Substitutions in an antibody Fv against 4-oxalocrotonate tautomerase from Thiothrix

Target sequence: MPYIRVQLGKPVSPTETLRLADGITDVMTTILHKKQSLVSVSVETLPASQWFIGGQNMAEQTETTAFVSAKITEGTNTVEEKAQAIAAIYTLLGEVLGTLAEASYIVLDCLPATDWGYGGRTPASRKG

Starting Fv, with heavy (HC) and light (LC) chains each numbered sequentially: VH: EVQLVESGGGLIQPGGSLRLSCAASGLTFSSYFLSWVRQAPGKGLEWVSVILVVDFTYYADSVKGRFTISRDNSKNTLYLQMNSLRAEDTAVYYCARIYNGKYSWGQGTLVTVSS VL: DIQMTQSPSSLSASVGDRVTITCQASQDIDYLLNWYQQKPGKAPKLLIYDADELHTGVPSRFSGSGSGTDFTFTISSLQPEDIATYYCQQGRDLPSTFGQGTRLEIK

Co-folded model of the target and the binder:
């Protein structure tokens, strides 16, 4: 059920995009136990000149930047599963993109089962 | 084509040690979760250990403290160090890749622990 | 740990029969249930994933169904090459546990 938004501080090839989407899907299914067919990943980029860490323009740095926001249903994952997912996504980004700035955030947005949905229905309404 | 080949099995006395290896072709181990699963003669499948992309490791209670899973990504090789072996560790040991929650298996290597 | 209970432990059937094997989880695993076939002396082979999805190259006589705690694996018309032991496996939690297996024989 998760939706994952990926923002990157550099251009990526179609091959790199596929590697990221595939790897994120694997984290969502293997670590967070989500249904593969419902994992939705979008990837977008920003110019490095529009990204700042500690007040420094990232166009002037050698590291690349990333931000990942993954929406999941609250209460469906343990603290340890969440920690492993964050670490695995960060590692994946580094493998695909090269040296990643430490201030690249991976966020798990845990939403009440009443407050989001797919196919026009909430998770709460699908439990029935 | 992805292939997993286990090696290092054999006959060992109780209390002994062995190191199992699993070599892969057609994939890069650093991108996958890797596992050891064993099967005692005439018995079912028993999960032994898993190593995640960030080298987090988990073990079955029956082997915890005695077995260590590791990998060398430069050699594309998974290891299982087995110490303080017992007769009940006798099994075929399978190397497996986990992808989207599913196992892809090697052919297995036999470990026999006997006096 | 999530315990997986398969039924029956063994069964005999004739070529052409419909065969059904069940698997029950000790807690809700949603649809995160896989089925494997293991022939003597061979590694397990994935047949069905996520309860009802047929793995690539698997004959259409194999199917799966269920969600939550109760799952069913079916062979619609048994063939001689289907002699094997069948295992369910939950993909919900670590450790990823297996059912005890069902040995299928031809009468």
């Amino acid at each position: 059920m998760p939706y994952i938004r990926v923002q990157l501080g550099k251009p990526v090839s179609p091959t790199e995009t596929l590697r990221l989407a595939d790897g994120i899907t694997d984290v969502m299914t293997t670590i967070l136990h989500k249904k593969q067919s419902l994992v939705s990943v979008s990837v977008e980029t920003l110019p490095a000149s529009q990204w700042f860490i500690g007040g420094q323009n990232m166009a002037e740095q050698t590291e690349t930047t990333a931000f990942v926001s993954a929406k999941i249903t609250e209460g469906t994952n343990t603290v340890e599963e969440k920690a492993q997912a964050i670490a695995a996504i960060y590692t994946l980004l580094g493998e695909v993109l090269g040296t990643l700035a430490e201030a690249s955030y991976i966020v798990l947005d845990c939403l009440p089962a009443t407050d989001w949905g797919y196919g026009g229905r909430t998770p709460a309404s699908r439990k029935g | 084509e992805v292939q997993l080949v286990e090696s290092g099995g054999g006959l060992i006395q109780p209390g002994g040690s062995l190191r199992l290896s699993c070599a892969a072709s057609g994939l890069t181990f650093s991108s996958y979760f890797l596992s050891w699963v064993r099967q005692a003669p005439g018995k079912g499948l028993e999960w032994v250990s898993v190593i995640l992309v960030v080298d987090f490791t988990y073990y079955a209670d029956s082997v915890k403290g005695r077995f260590t899973i590791s990998r060398d990504n430069s050699k594309n090789t998974l290891y299982l160090q087995m110490n303080s072996l017992r007769a009940e560790d006798t099994a075929v040991y399978y190397c497996a890749r986990i992808y989207n929650g599913k196992y892809s298996w090697g052919q297995g290597t036999l470990v026999t622990v006997s006096s | 740990d999530i315990q997986m209970t398969q039924s029956p432990s063994s069964l005999s059937a004739s070529v052409g029969d419909r065969v059904t094997i069940t698997c029950q989880a000790s807690q809700d695993i949603d649809y995160l249930l896989n089925w494997y076939q293991q022939k003597p002396g061979k590694a397990p082979k994935l047949l069905i994933y996520d309860a009802d999805e047929l793995h690539t190259g698997v004959p259409s006589r194999f199917s799966g169904s269920g969600s939550g705690t109760d799952f069913t694996f079916t062979i619609s018309s048994l063939q001689p090459e289907d002699i094997a032991t069948y295992y369910c496996q939950q993909g919900r939690d670590l450790p990823s546990t297996f059912g005890q297996g069902t040995r299928l024989e031809i009468k």

All structures and binding effects were predicted by evaluating modelled interfaces, not measured.

Step 1. HC phenylalanine 56 to isoleucine, HC tyrosine 99 to methionine and LC arginine 92 to glutamate together were inferior by the score to the starting design, which remained the reference. The sites lay in CDR-H2, CDR-H3 and CDR-L3, respectively. Neither design docked reliably, so contacts offered no explanation.

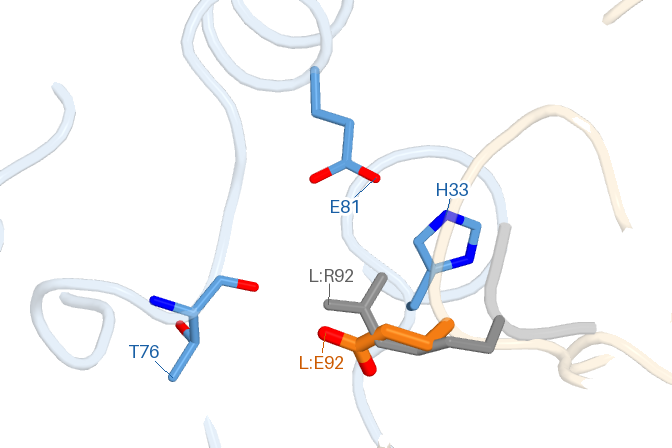
LC arginine 92 to glutamate near target His33, Thr76 and Glu81, with the old side chain gray, the new one orange and target residues blue. Only one of the repeated predictions is pictured each time, with dashes for its possible hydrogen bonds; a bond that most other predictions lack is treated as absent in the text.

Step 2. With HC tyrosine 99 to leucine alone, predicted affinity fell, and the reference stood. The substitution removed an aromatic ring and its hydroxyl, but the binding position was still too uncertain to say what they had contributed.

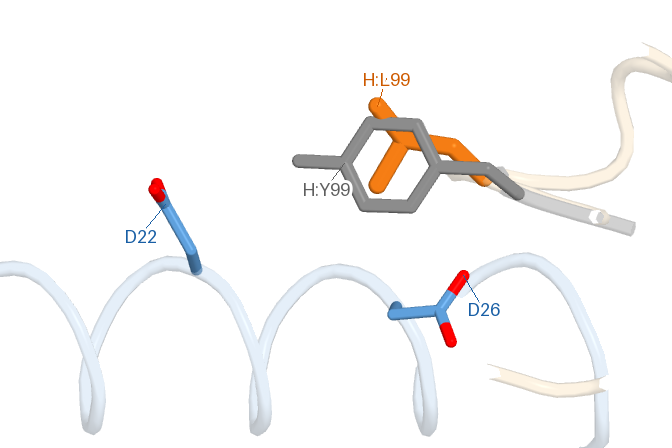
HC tyrosine 99 to leucine near target Asp22 and Asp26.

Step 3. HC serine 30 to histidine, in CDR-H1, improved the modelled interface and gave a new reference. A credible pose emerged, with the histidine grazing target Arg19. So light a contact did not readily explain the gain.

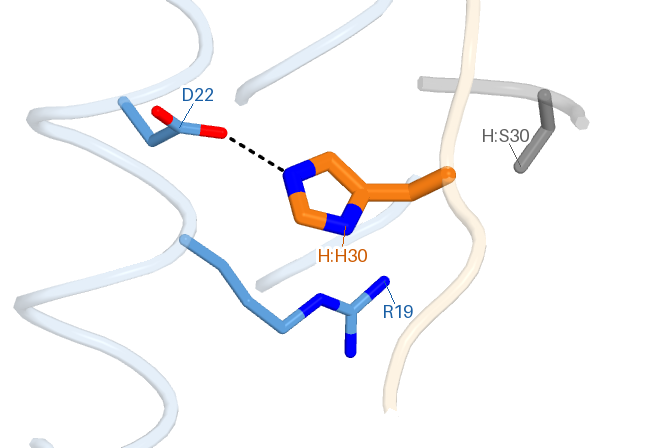
HC serine 30 to histidine near target Arg19 and Asp22, with the old binder laid onto the new pose.

Step 4. HC leucine 52 to phenylalanine, LC tyrosine 31 to histidine and LC aspartate 93 to threonine raised predicted affinity sharply and were carried forward. In a shifted pose, HC residue 52 left target Gln84 for a nonpolar patch formed by Gly23, Val27, Ala88 and Leu92. LC Thr93 rested on target Glu80, whereas the aspartate had sat near the like-charged Glu81. New packing and relief of repulsion plausibly outweighed the losses: LC residue 31 released target Lys35, and CDR-H3 gave up hydrogen bonds to target Asp22 and Asp26. No substitution could be credited individually.

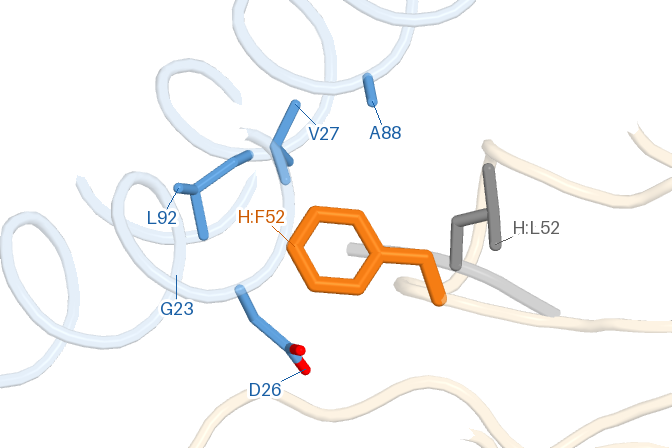
HC leucine 52 to phenylalanine near target Gly23, Asp26, Val27, Ala88 and Leu92, with the old binder laid onto the new pose.

Step 5. HC phenylalanine 56 to valine was far inferior by the score and was dropped. The ring had covered target Ala87, Ala88 and Thr91, while valine reached only Ala88. This helical surface of small side chains apparently needed a large partner.

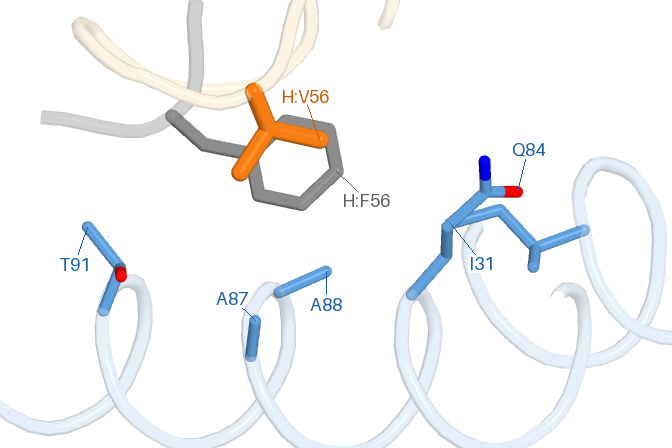
HC phenylalanine 56 to valine near target Ile31, Gln84, Ala87, Ala88 and Thr91.

Step 6. After HC arginine 97 to asparagine, LC arginine 92 to tyrosine and LC threonine 93 to tyrosine, the modelled interface deteriorated, leaving the reference in place. Salt bridges from HC Arg97 to target Asp26 and from LC Arg92 to target Glu81 disappeared, although LC Tyr92 packed against target His33 and kept the backbone hydrogen bond to it. LC Tyr93 lost target Glu80, and the pose moved, drawing HC Phe52 off its patch. Weaker charge pairing and packing could both have contributed.

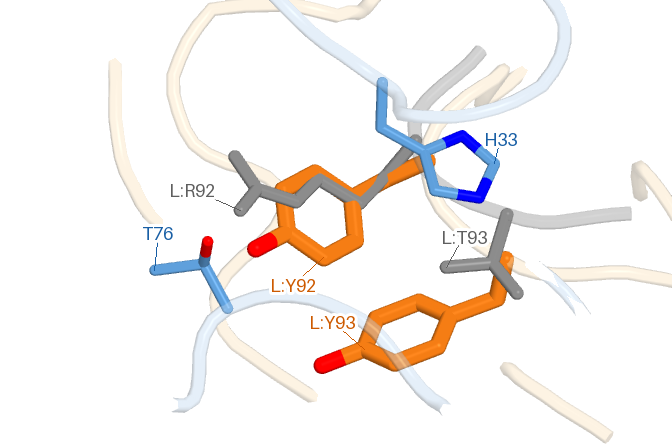
LC arginine 92 to tyrosine and LC threonine 93 to tyrosine near target His33 and Thr76, with the old binder laid onto the new pose.

Step 7. HC tyrosine 32 to serine, HC valine 54 to glycine and LC arginine 92 to glycine left predicted affinity about level and were not retained. The two HC residues had only brushed target Asp26 and Glu95, respectively. LC Gly92 preserved the backbone hydrogen bond to target His33 but lost the Glu81 salt bridge. That bridge seemed dispensable here, unless new packing in the shifted pose, such as HC Val53 on target Ala88, compensated.

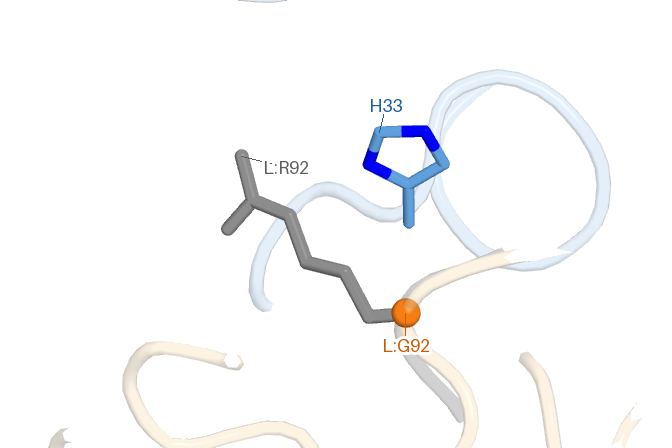
LC arginine 92 to glycine near target His33, with the old binder laid onto the new pose.

Step 8. Predicted affinity fell steeply with HC aspartate 55 to asparagine, HC phenylalanine 56 to aspartate and HC tyrosine 99 to serine, so the reference was kept. As the pose shifted, HC Asn55 lost a faint contact with target Thr91, and HC Ser99 hydrogen-bonded to target Asp26 where tyrosine had engaged Gln36. HC Asp56 merely skimmed target Gln84. Replacing the ring with a small charged group was a likely cause, consistent with step 5.

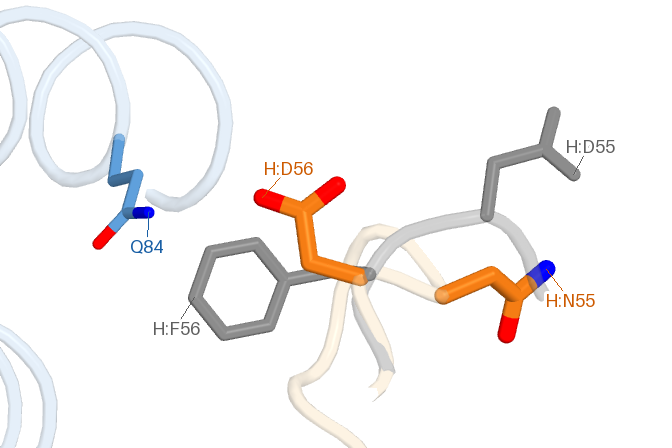
HC phenylalanine 56 to aspartate and HC aspartate 55 to asparagine near target Gln84, with the old binder laid onto the new pose.

Step 9. HC asparagine 100 to aspartate, LC leucine 32 to isoleucine and LC glycine 91 to threonine made the modelled interface deteriorate greatly and were discarded. The Fv docked differently. HC residue 100 left target Thr29 and Thr30 for Lys35, Gln36 and Ser37, hydrogen-bonding to the latter two, while both LC sites lost target His33. The new bonds evidently did not make up for the old arrangement.

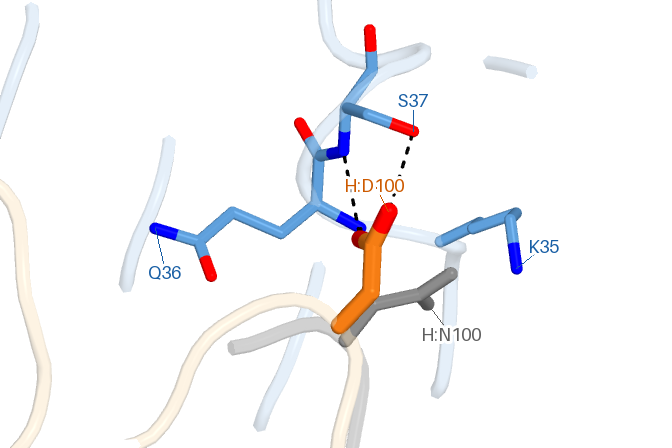
HC asparagine 100 to aspartate near target Lys35, Gln36 and Ser37, with the old binder laid onto the new pose.

Step 10. LC glycine 91 to threonine alone was roughly equal by the score, and the reference did not change. A backbone hydrogen bond to target His33 gave way to a glancing contact, while HC Phe56 gained packing on target Ile31 and Gln84. The threonine by itself therefore did not account for step 9.

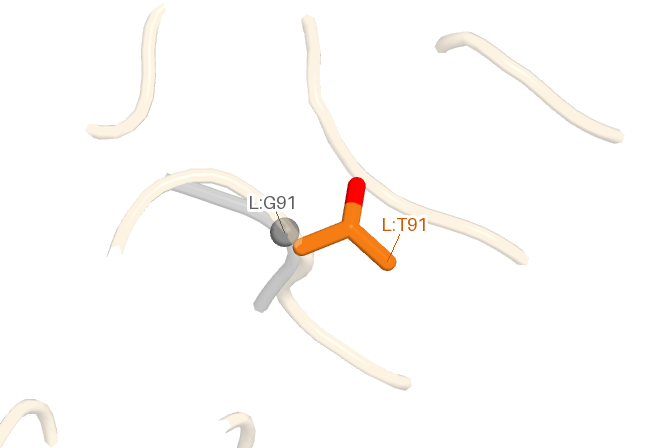
LC glycine 91 to threonine, with no target residue close enough to be drawn.

Step 11. HC phenylalanine 52 to leucine, HC tyrosine 99 to lysine and LC glycine 91 to threonine proved far superior by the score and became the reference. HC Lys99 formed a salt bridge with target Asp22 and lay against Asp26, replacing the tyrosine's contacts with Gln36. The pose shifted: HC Leu52 returned to target Gln84, HC Phe33 reached target Ala88, and HC Val53 moved from target Leu92 and Glu95 onto Ala87 and Ala88. LC Thr91 again only brushed target His33. Since the threonine alone had been neutral, a positive charge beside the acidic pair and the repacking were the likelier causes, though they were not separated.

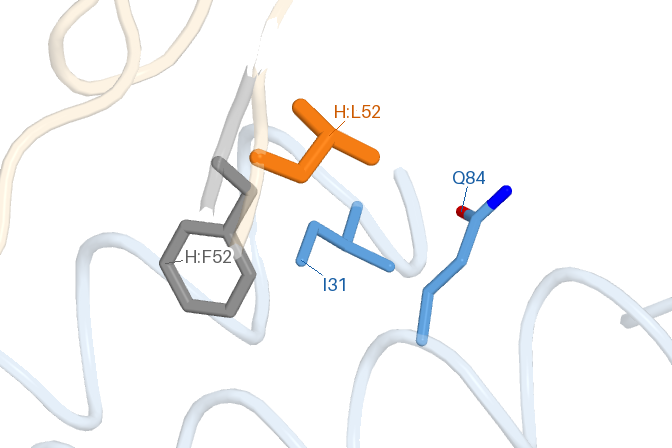
HC phenylalanine 52 to leucine near target Ile31 and Gln84, with the old binder laid onto the new pose.

Step 12. HC phenylalanine 33 to isoleucine, HC tyrosine 58 to lysine and LC leucine 32 to asparagine lowered predicted affinity and were not kept. HC Phe33 had spanned target Asp26, Val27, Thr30, Ile31 and Ala88, but isoleucine held only Thr30 and Ile31. HC Lys58 made no lasting contact where tyrosine had hydrogen-bonded to target Glu80 and Gln84, and LC Asn32 scarcely met target His33. A salt bridge from LC Asp52 to target Lys35 appeared in the shifted pose, apparently without offsetting these losses.

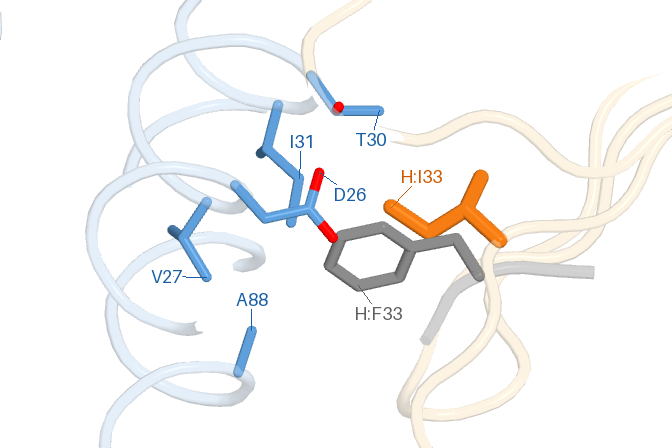
HC phenylalanine 33 to isoleucine near target Asp26, Val27, Thr30, Ile31 and Ala88.

Step 13. When HC phenylalanine 33 to isoleucine and HC tyrosine 58 to lysine were combined with LC leucine 33 to valine, the modelled interface deteriorated severely, and the reference held. The HC sites lost the same contacts as in step 12, and HC Phe56 again left target Ala83 and Ala87. LC residue 33 had no stable target contact in either form. The repeated decline implicated one or both HC substitutions, but the contacts did not clearly explain its greater size.

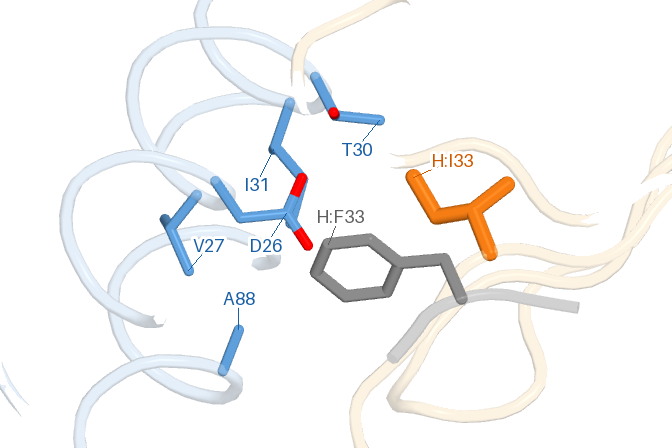
HC phenylalanine 33 to isoleucine beside target Asp26, Val27, Thr30, Ile31 and Ala88.

Step 14. HC phenylalanine 29 to asparagine, HC phenylalanine 33 to histidine and HC asparagine 100 to arginine were much inferior by the score and were set aside. HC Arg100 formed salt bridges with target Asp22 and Asp26, and HC Asn29, previously without a target partner, hydrogen-bonded to Asp22. However, HC His33 engaged only target Thr30, and the pose shift pulled HC Leu52 and HC Val53 from target Gln84, Ala87 and Ala88. The added polar contacts seemed a poor exchange for nonpolar packing.

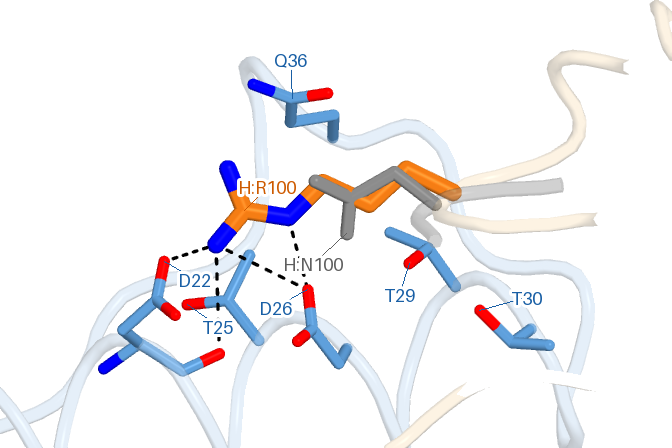
HC asparagine 100 to arginine near target Asp22, Thr25, Asp26, Thr29, Thr30 and Gln36.

Step 15. With HC phenylalanine 56 to valine on this reference, predicted affinity dropped heavily, and the substitution was rejected. The ring had lain across target Ala83, Gln84 and Ala87, whereas valine just reached Gln84. The pose moved, and HC Phe33 and HC Tyr58 also lost packing, suggesting that the ring helped seat its neighbours.

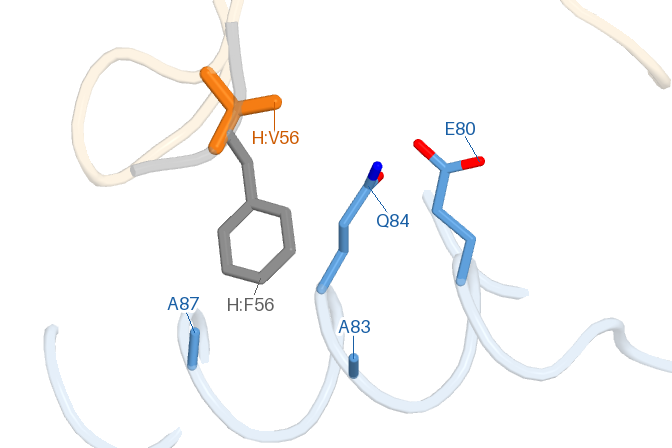
HC phenylalanine 56 to valine near target Glu80, Ala83, Gln84 and Ala87.

The best design was that of step 11, far superior to the start by the score and with a confidently modelled interface. It differed from the start at HC His30, HC Lys99, LC His31, LC Thr91 and LC Thr93.

Final sequence: VH: EVQLVESGGGLIQPGGSLRLSCAASGLTFHSYFLSWVRQAPGKGLEWVSVILVVDFTYYADSVKGRFTISRDNSKNTLYLQMNSLRAEDTAVYYCARIKNGKYSWGQGTLVTVSS VL: DIQMTQSPSSLSASVGDRVTITCQASQDIDHLLNWYQQKPGKAPKLLIYDADELHTGVPSRFSGSGSGTDFTFTISSLQPEDIATYYCQQTRTLPSTFGQGTRLEIK

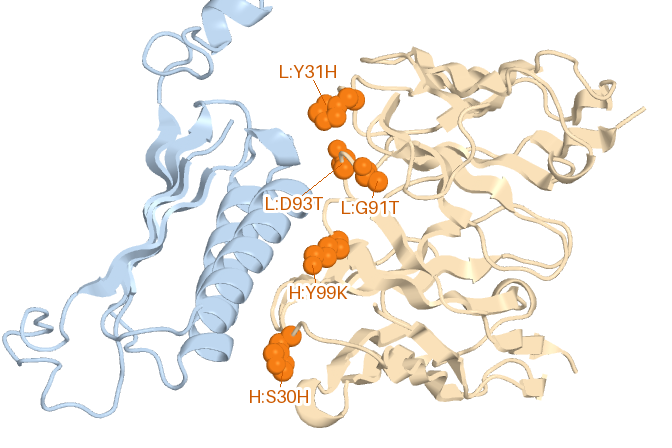
The final complex, with the target pale blue, the binder pale orange and side chains differing from the start as orange spheres.

Overall, the predictions favored broad packing against the target's helices. The clearest preference was for a large aromatic residue at HC 56, over target Ala83, Gln84 and Ala87. Evidence from combined substitutions supported phenylalanine at HC 33, across target Val27, Thr30, Ile31 and Ala88, and tyrosine at HC 58, hydrogen-bonding to target Glu80 and Gln84. HC Leu52 and HC Val53 completed this nonpolar surface.

Around it, the favored design paired a positive HC Lys99 with target Asp22, with HC His30 hydrogen-bonding to target Arg19 and HC Ser31 to target Glu95. Neutral HC Asn100 and the HC Gly101 backbone held the target helix at Asp26, Thr29 and Thr30. LC Leu32 and LC Arg92 met target His33, though the arginine's side chain seemed less essential. The predictions argued against shrinking the aromatic residues or making them polar, against adding salt bridges at the expense of packing and, more tentatively, against an acidic residue at LC 93 beside target Glu81.